The target is an acyl-CoA thioesterase from Myxococcota.

Target sequence: MSAAPRSVKVRFTVPFHHCDPLNVVWHGRYTEYFEVARTELFTSIALDVPAIRALGYKMFITDLRCRYMFPLHYGDKFEVTATIRESTPFIRVSYEVENLTHKRKSARASTTLATTDAHGRLFPETPDALLSRIHA

Starting minibinder sequence: SREERRRRAERAARAVRDRLEAQGIDPHDFAVRYDPDGEDGEPEFDLFLLSDDPEVRERVPRAFLEAVAQYQ

Computed backbone of the complex, before any changes:
Amino acid sequence: MSAAPRSVKVRFTVPFHHCDPLNVVWHGRYTEYFEVARTELFTSIALDVPAIRALGYKMFITDLRCRYMFPLHYGDKFEVTATIRESTPFIRVSYEVENLTHKRKSARASTTLATTDAHGRLFPETPDALLSRIHA
Amino acid sequence: SREERRRRAERAARAVRDRLEAQGIDPHDFAVRYDPDGEDGEPEFDLFLLSDDPEVRERVPRAFLEAVAQYQ
């Protein structure tokens, strides 16, 4: 059964320059971790940025949800699991961030992605060309 | 009470909005909501982006994530 959601796991080690003077990651950096994981997820289903552009579409985040549970410190190993939770009318990707060094959940988040044509005109729902790749 | 829960949600959202505005972010470009019954019944903050300007779409999410961490 192909009902399992599309998902990838990406592992990181916290670099020094991501951290404040107390060696805790600046939380704005999480957007970069989400972006990396989302890019790998979409690449795994042939929907990387060049592929979406070749279809004549653009995608952008319309909203972001987030909750923090445990920090990331310099040198910690962590894992972001990005999962497609919904694909229509918009694509929603969830992110689970696990601090592997401390064996604690670090954060939970999600982004909603809308699709536009090349000129920015919003589609009211995810185009079939994208849905076929998500559900292939 | 119901009114106290609503007031707490309004205060939480306002605190994050105020931090974004203090960084010079245009209040017309975003909305913030605090959802006490978010995913899995756990409270969370929601950011809505109200502009298609690429600079806004890059800058505001980063600032929002920092502001939420500072509130918590």

All structures and effects on binding described here are computed, and none has been measured.

## Round 1: D46Q+L65F

D46Q+L65F is predicted to destabilize the complex, and the starting design remains the template. On the binder's second strand, Q46 gives up the aspartate's salt bridge to target R65 and hydrogen-bonds to target D63. On its second helix, L65 lies against target Y30, T31, L64 and C66; phenylalanine adds F34 and the Y68 side chain but leaves Y30. Binder F64 also loses target L64, so the ring may crowd the site, although either mutation could be responsible.

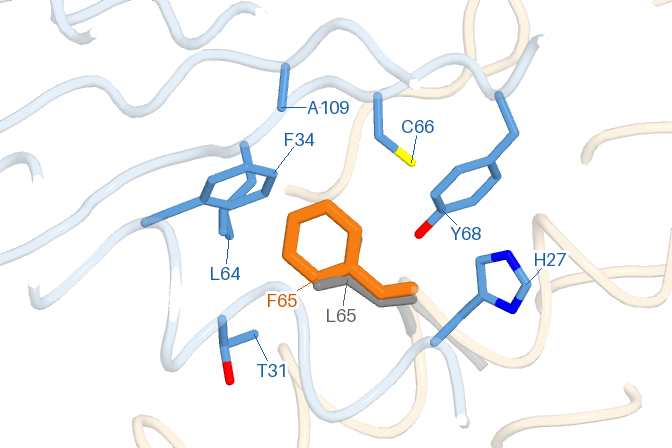
L65F near target T31, F34, L64 and Y68, with the old side chain in gray, the new in orange and target residues in blue. In every panel, a dashed line is a polar contact in that particular model; only those that persist from model to model count as bonds in the text.

## Round 2: A63L

A63L leaves predicted binding essentially unchanged and is not kept. This helical alanine has no lasting contact with the target, and leucine only grazes target W26, probably burying too little surface to matter.

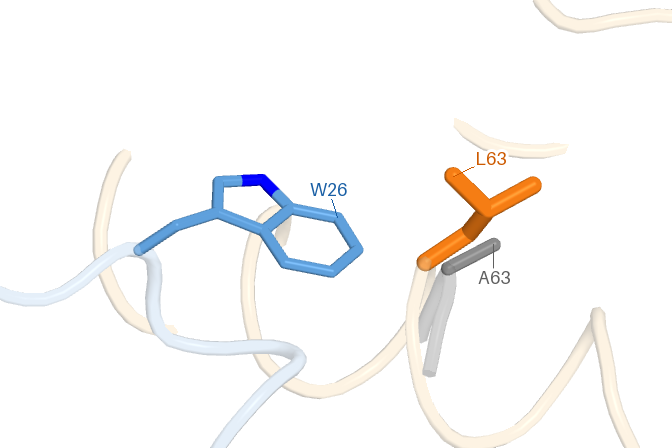
A63L beside target W26.

## Round 3: L49P+E66V

L49P+E66V gives a far poorer predicted binder, with no reliable placement on the target. In the template, L49 rests on target I61 and pairs its backbone with T62, while E66 contacts target W26, H27 and G28. Proline lacks the amide hydrogen used in strand pairing and valine is ill suited to helices, so either could be disruptive.

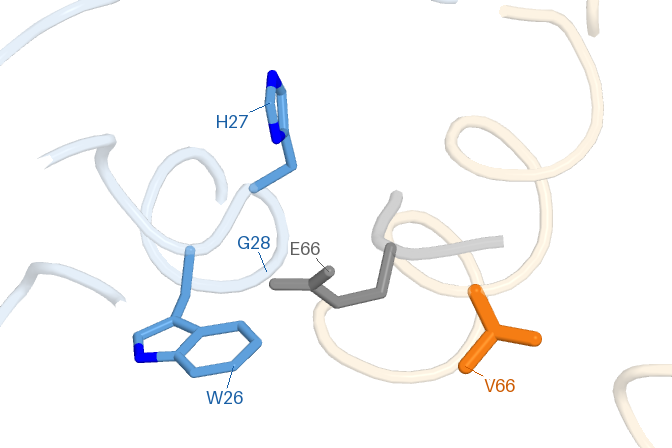
E66V laid onto the template's pose, near target W26, H27 and G28.

## Round 4: L47F+R57F

L47F+R57F is predicted to destabilize the complex severely, leaving the binding mode uncertain. Template L47 meets target L64 through both backbone and side chain, and helical R57 lies on target F60 and hydrogen-bonds to the I61 backbone. A ring at 47 may be too bulky, and one at 57 cannot form that bond.

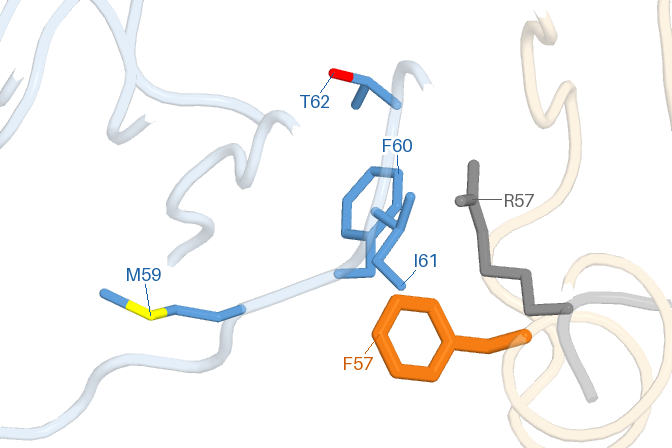
R57F near target F60, I61 and T62.

## Round 5: E42Q+L65V

With E42Q+L65V, the design is a much poorer predicted binder and cannot be docked with confidence. Glutamine removes a negative charge from the loop beside target R67. Valine, shorter and branched close to the backbone, probably cannot fill the space that leucine occupies among target Y30, T31, L64 and C66.

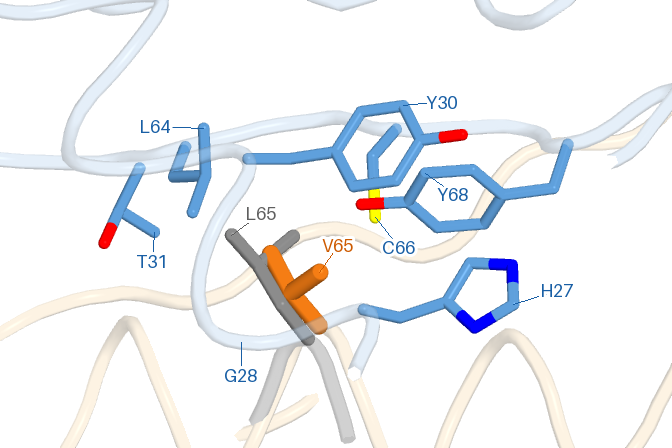
L65V among target Y30, T31, L64 and C66.

## Round 6: L47V+E66A

L47V+E66A is predicted to stabilize the complex and becomes the template. V47 retains the backbone pairing with target L64 but loses the side-chain contact. A66 touches only target W26, giving up the glutamate's hydrogen bonds to the H27 and G28 backbones. Elsewhere, binder E42 gains a salt bridge to target R67, R62 reaches W26 and L65 reaches F34. Valine favors strands and alanine helices, so the smaller pair may support the fold and let it seat more closely, though their contributions cannot be separated.

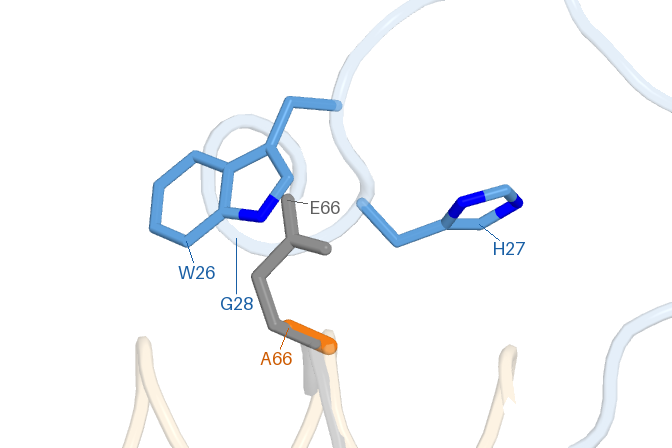
E66A beside target W26, H27 and G28.

## Round 7: Q72L

Q72L alone makes the design a far poorer predicted binder. The terminal glutamine lies against target Y68 and hydrogen-bonds to its backbone, whereas leucine has no polar group to offer and scarcely reaches it. The salt bridge from binder E42 to target R67 also disappears, suggesting that Q72 anchors this end of the interface.

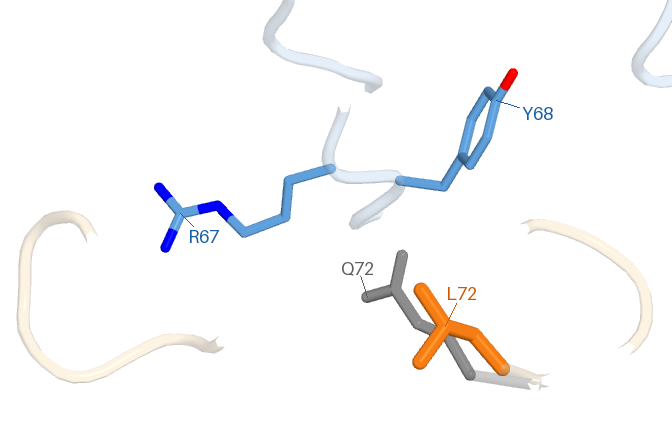
Q72L next to target R67 and Y68.

## Round 8: R57K

R57K has no appreciable effect on predicted binding, and arginine stays. In this template, R57 simply rests on target F60, which lysine only brushes. That contact appears to contribute little.

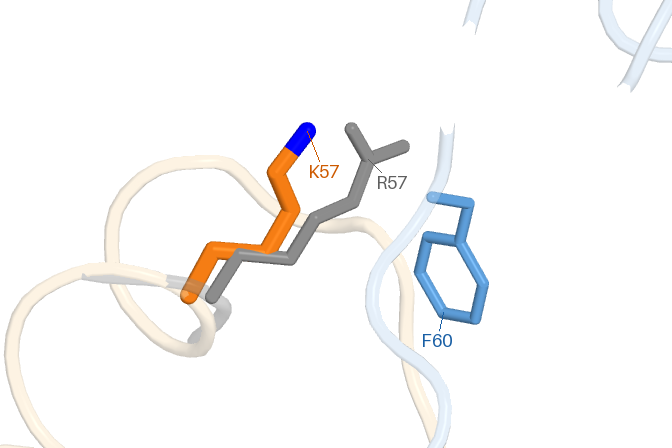
R57K beside target F60.

## Round 9: E39H+L65F

E39H+L65F is predicted to destabilize the complex strongly. Histidine abolishes the salt bridge between binder loop residue 39 and target R92, with nothing steady in its place. F65 again loses target Y30, and this time adds nothing, because leucine already reaches F34. Both losses may contribute.

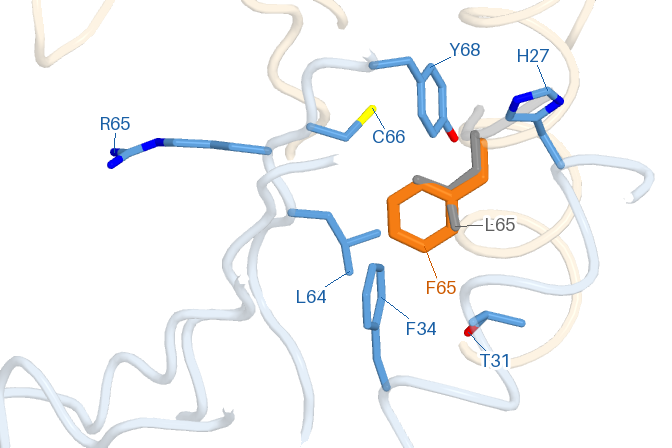
L65F among target T31, F34, L64 and C66.

## Round 10: E42K+P61R

A much poorer predicted binder results from E42K+P61R, and its position on the target is unresolved. Lysine replaces the salt bridge to target R67 with a likely repulsion. Arginine introduces a long, charged side chain where helical P61 only skims target T31 and L64.

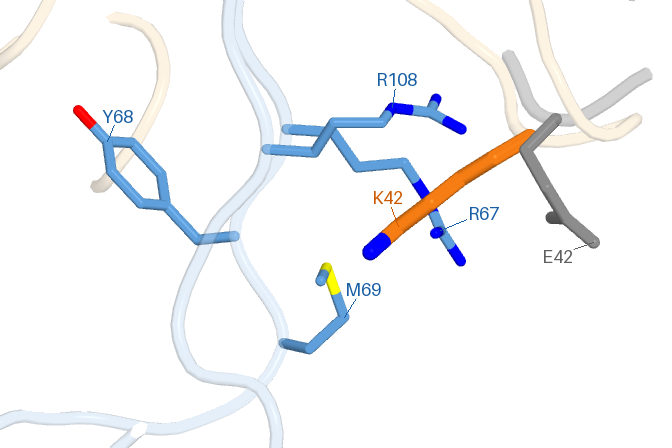
E42K laid onto the template's pose, near target R67 and R108.

## Round 11: D46N+R62M

D46N+R62M yields a better predicted binder, and both mutations enter the template. N46 still lies against target R65, without the salt bridge. Helical R62 had bridged to target E32 but sat near the like charge of R29; methionine has neither interaction and rests on W26 and G28. Binder E44 now meets target R65, while binder R33 is no longer close to it. Relief of repulsion may outweigh the lost salt bridges.

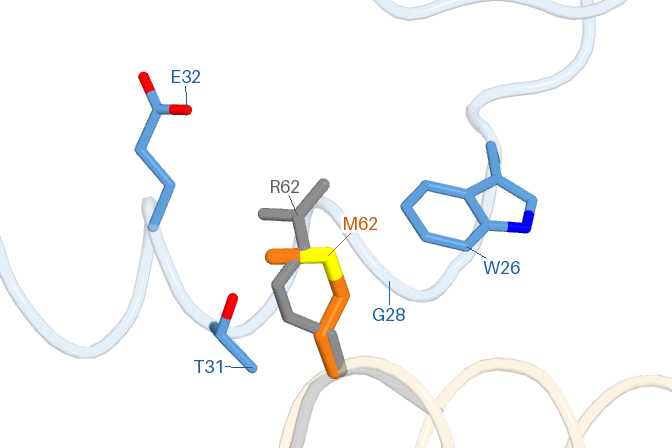
R62M near target W26, G28, T31 and E32.

## Round 12: F45W+F64V

F45W+F64V is predicted to destabilize the complex greatly, and no dependable arrangement emerges. Template F45 pairs its backbone with target C66, and F64 covers target L64 and C66 from the helix. Enlarging one side chain while shrinking the other may upset how strand and helix fit together.

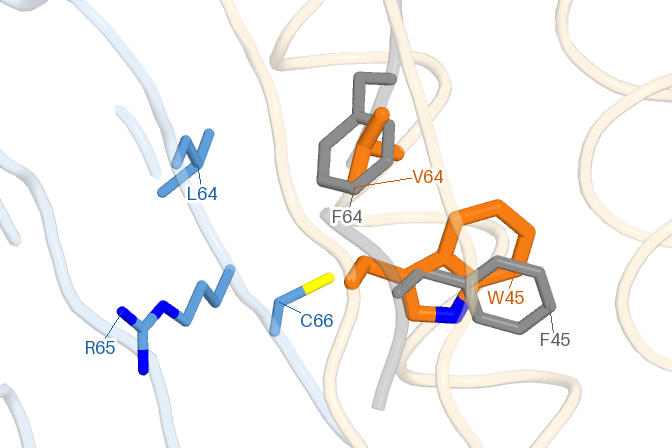
F45W+F64V laid onto the template's pose, near target L64, R65 and C66.

## Round 13: F45L+P61A

Predicted binding is about the same with F45L+P61A, so the template stands. L45 loses the backbone bond to target C66, and A61, like proline, makes only glancing contact with target T31 and L64. Binder F64 and V68 also leave C66, but N46 gains a hydrogen bond to the target L64 backbone, perhaps in compensation.

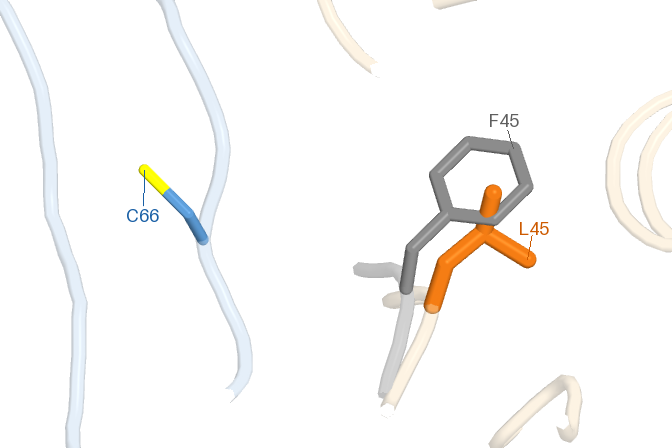
F45L beside target C66.

## Round 14: E39K+L65F

E39K+L65F is a poorer predicted binder than the template. Lysine forfeits the salt bridge to target R92 and only grazes R108, while F65 once more loses target Y30. Every variant with F65 has fallen behind, which points toward leucine, although each also removed an acidic residue.

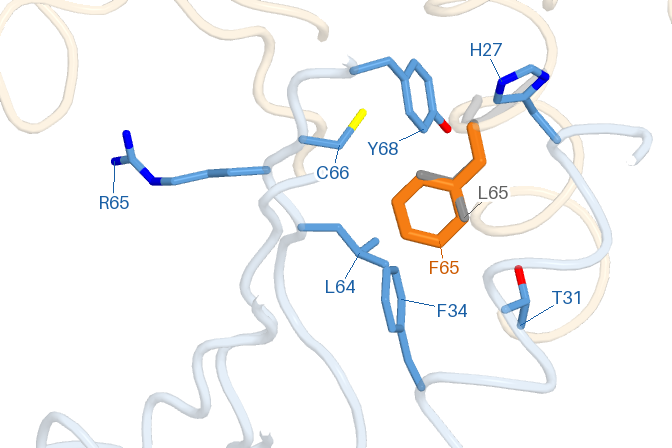
L65F with target T31, F34, C66 and Y68.

## Round 15: M62R

Reverting with M62R is neutral for predicted binding, and methionine is retained. Arginine recovers the salt bridge to target E32 along with its proximity to R29, effects that may cancel. The gain in round 11 therefore probably owes more to D46N.

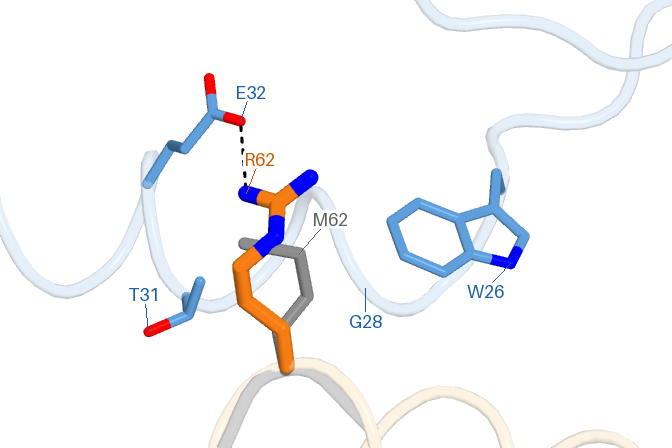
M62R near target W26, G28, T31 and E32.

## Round 16: N46V

N46V is predicted to stabilize the complex and is adopted into the template. Valine lies against target R65 just as asparagine did, so the contacts do not explain the gain. Its strong preference for β structure may steady the pairing strand, and its methyl groups suit the nonpolar stretch of the arginine side chain.

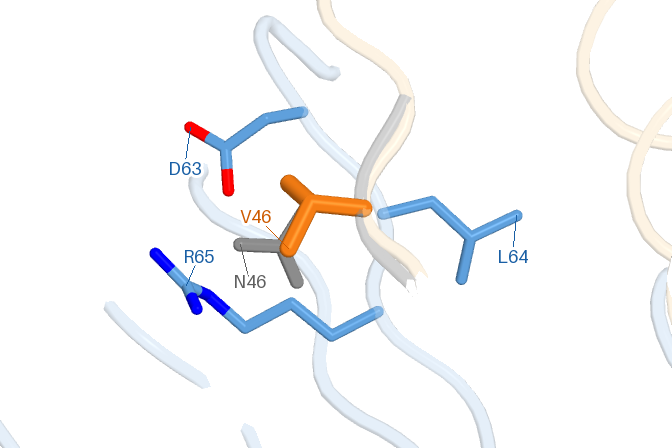
N46V beside target D63, L64 and R65.

## Round 17: V47A+F64L

V47A+F64L is predicted to destabilize the complex substantially. A47 preserves the backbone pairing with target L64, but leucine at binder position 64 loses target C66, and binder Q72 no longer lies against target Y68. Shrinking both side chains may leave a cavity, and alanine also supports a strand less well than valine.

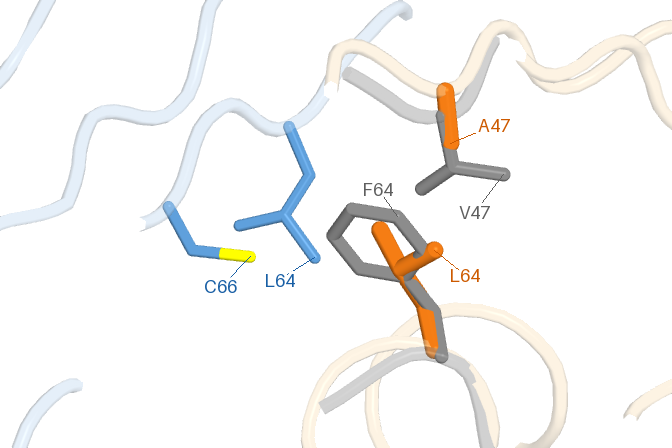
V47A+F64L near target L64 and C66.

## Round 18: F45K+A69P

The F45K+A69P variant is a far poorer predicted binder, lacking any well-defined docking. Lysine puts a charge in the strand that pairs with target C66. Proline probably distorts the helix where A69 fits against target H27 and Y68.

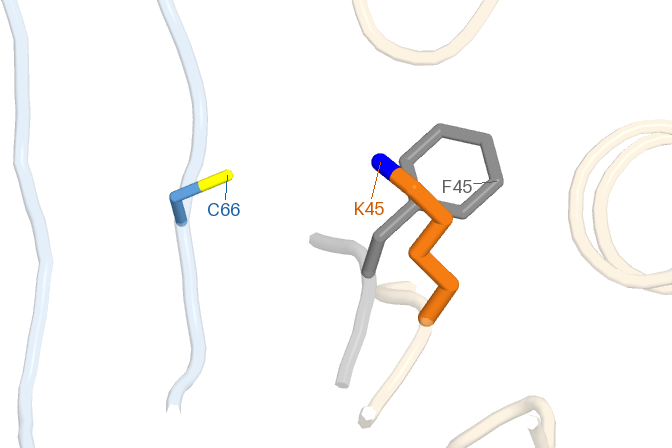
F45K laid onto the template's pose, beside target C66.

## Round 19: F45D+V47M

F45D+V47M is predicted to destabilize the complex sharply, with no trustworthy model of the bound state. Both positions pair with the target backbone in the template, 45 with C66 and 47 with L64. Aspartate is charged and a poor strand former, and methionine is longer than valine; either might disturb the pairing.

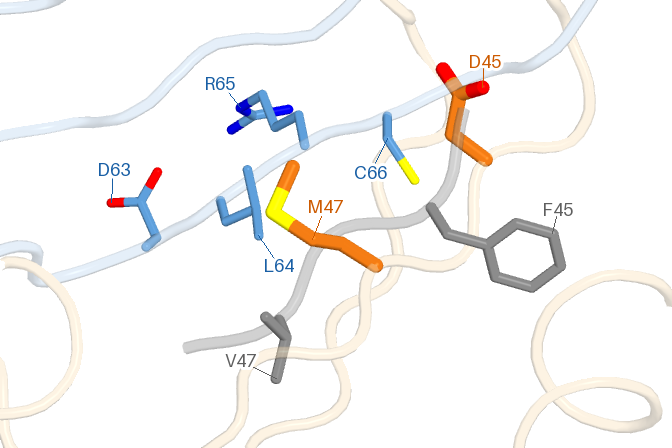
F45D+V47M laid onto the template's pose, near target D63, L64, R65 and C66.

## The final design

The best design comes from round 16 and carries D46V+L47V+R62M+E66A. It is a far better predicted binder than the start, and its interface is modelled with confidence.

Final sequence: SREERRRRAERAARAVRDRLEAQGIDPHDFAVRYDPDGEDGEPEFVVFLLSDDPEVRERVPMAFLAAVAQYQ

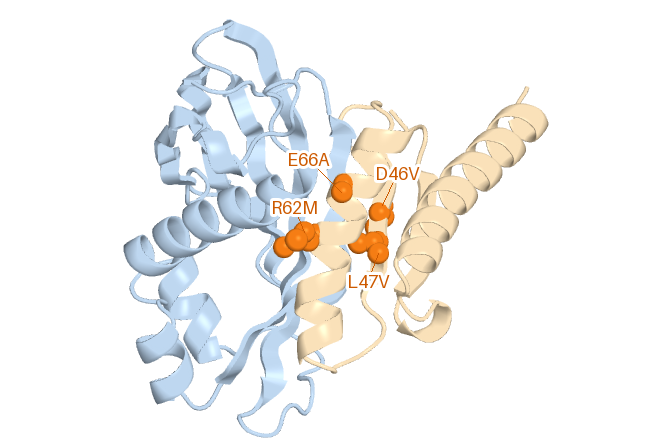
The final complex, with the target in pale blue, the binder in pale orange and side chains that differ from the start as orange spheres.

## What the target asks of a binder

The predictions favor a strand whose residues 45, 47 and 49 pair with target C66, L64 and T62. Valine suits 46 and, alongside A66, position 47. Position 45 appears to need a hydrophobe of moderate size, phenylalanine or leucine.

On the helix, they favor F64 over target L64 and C66, and L65 in the pocket formed with Y30, T31 and F34. Binder V68 and A69 lie against target Y68, and Q72 supplies a hydrogen bond to its backbone. Acidic residues at 39, 40 and 42 complement target R92, R108 and R67, whereas positions 57, 62 and 63 tolerate the changes tried singly.

A hydrophobic replacement for Q72 is best avoided. On the weaker evidence of paired mutations, so are proline at 49 or 69, charge at 45, resizing of 64 or 65, and loss of the loop's negative charges.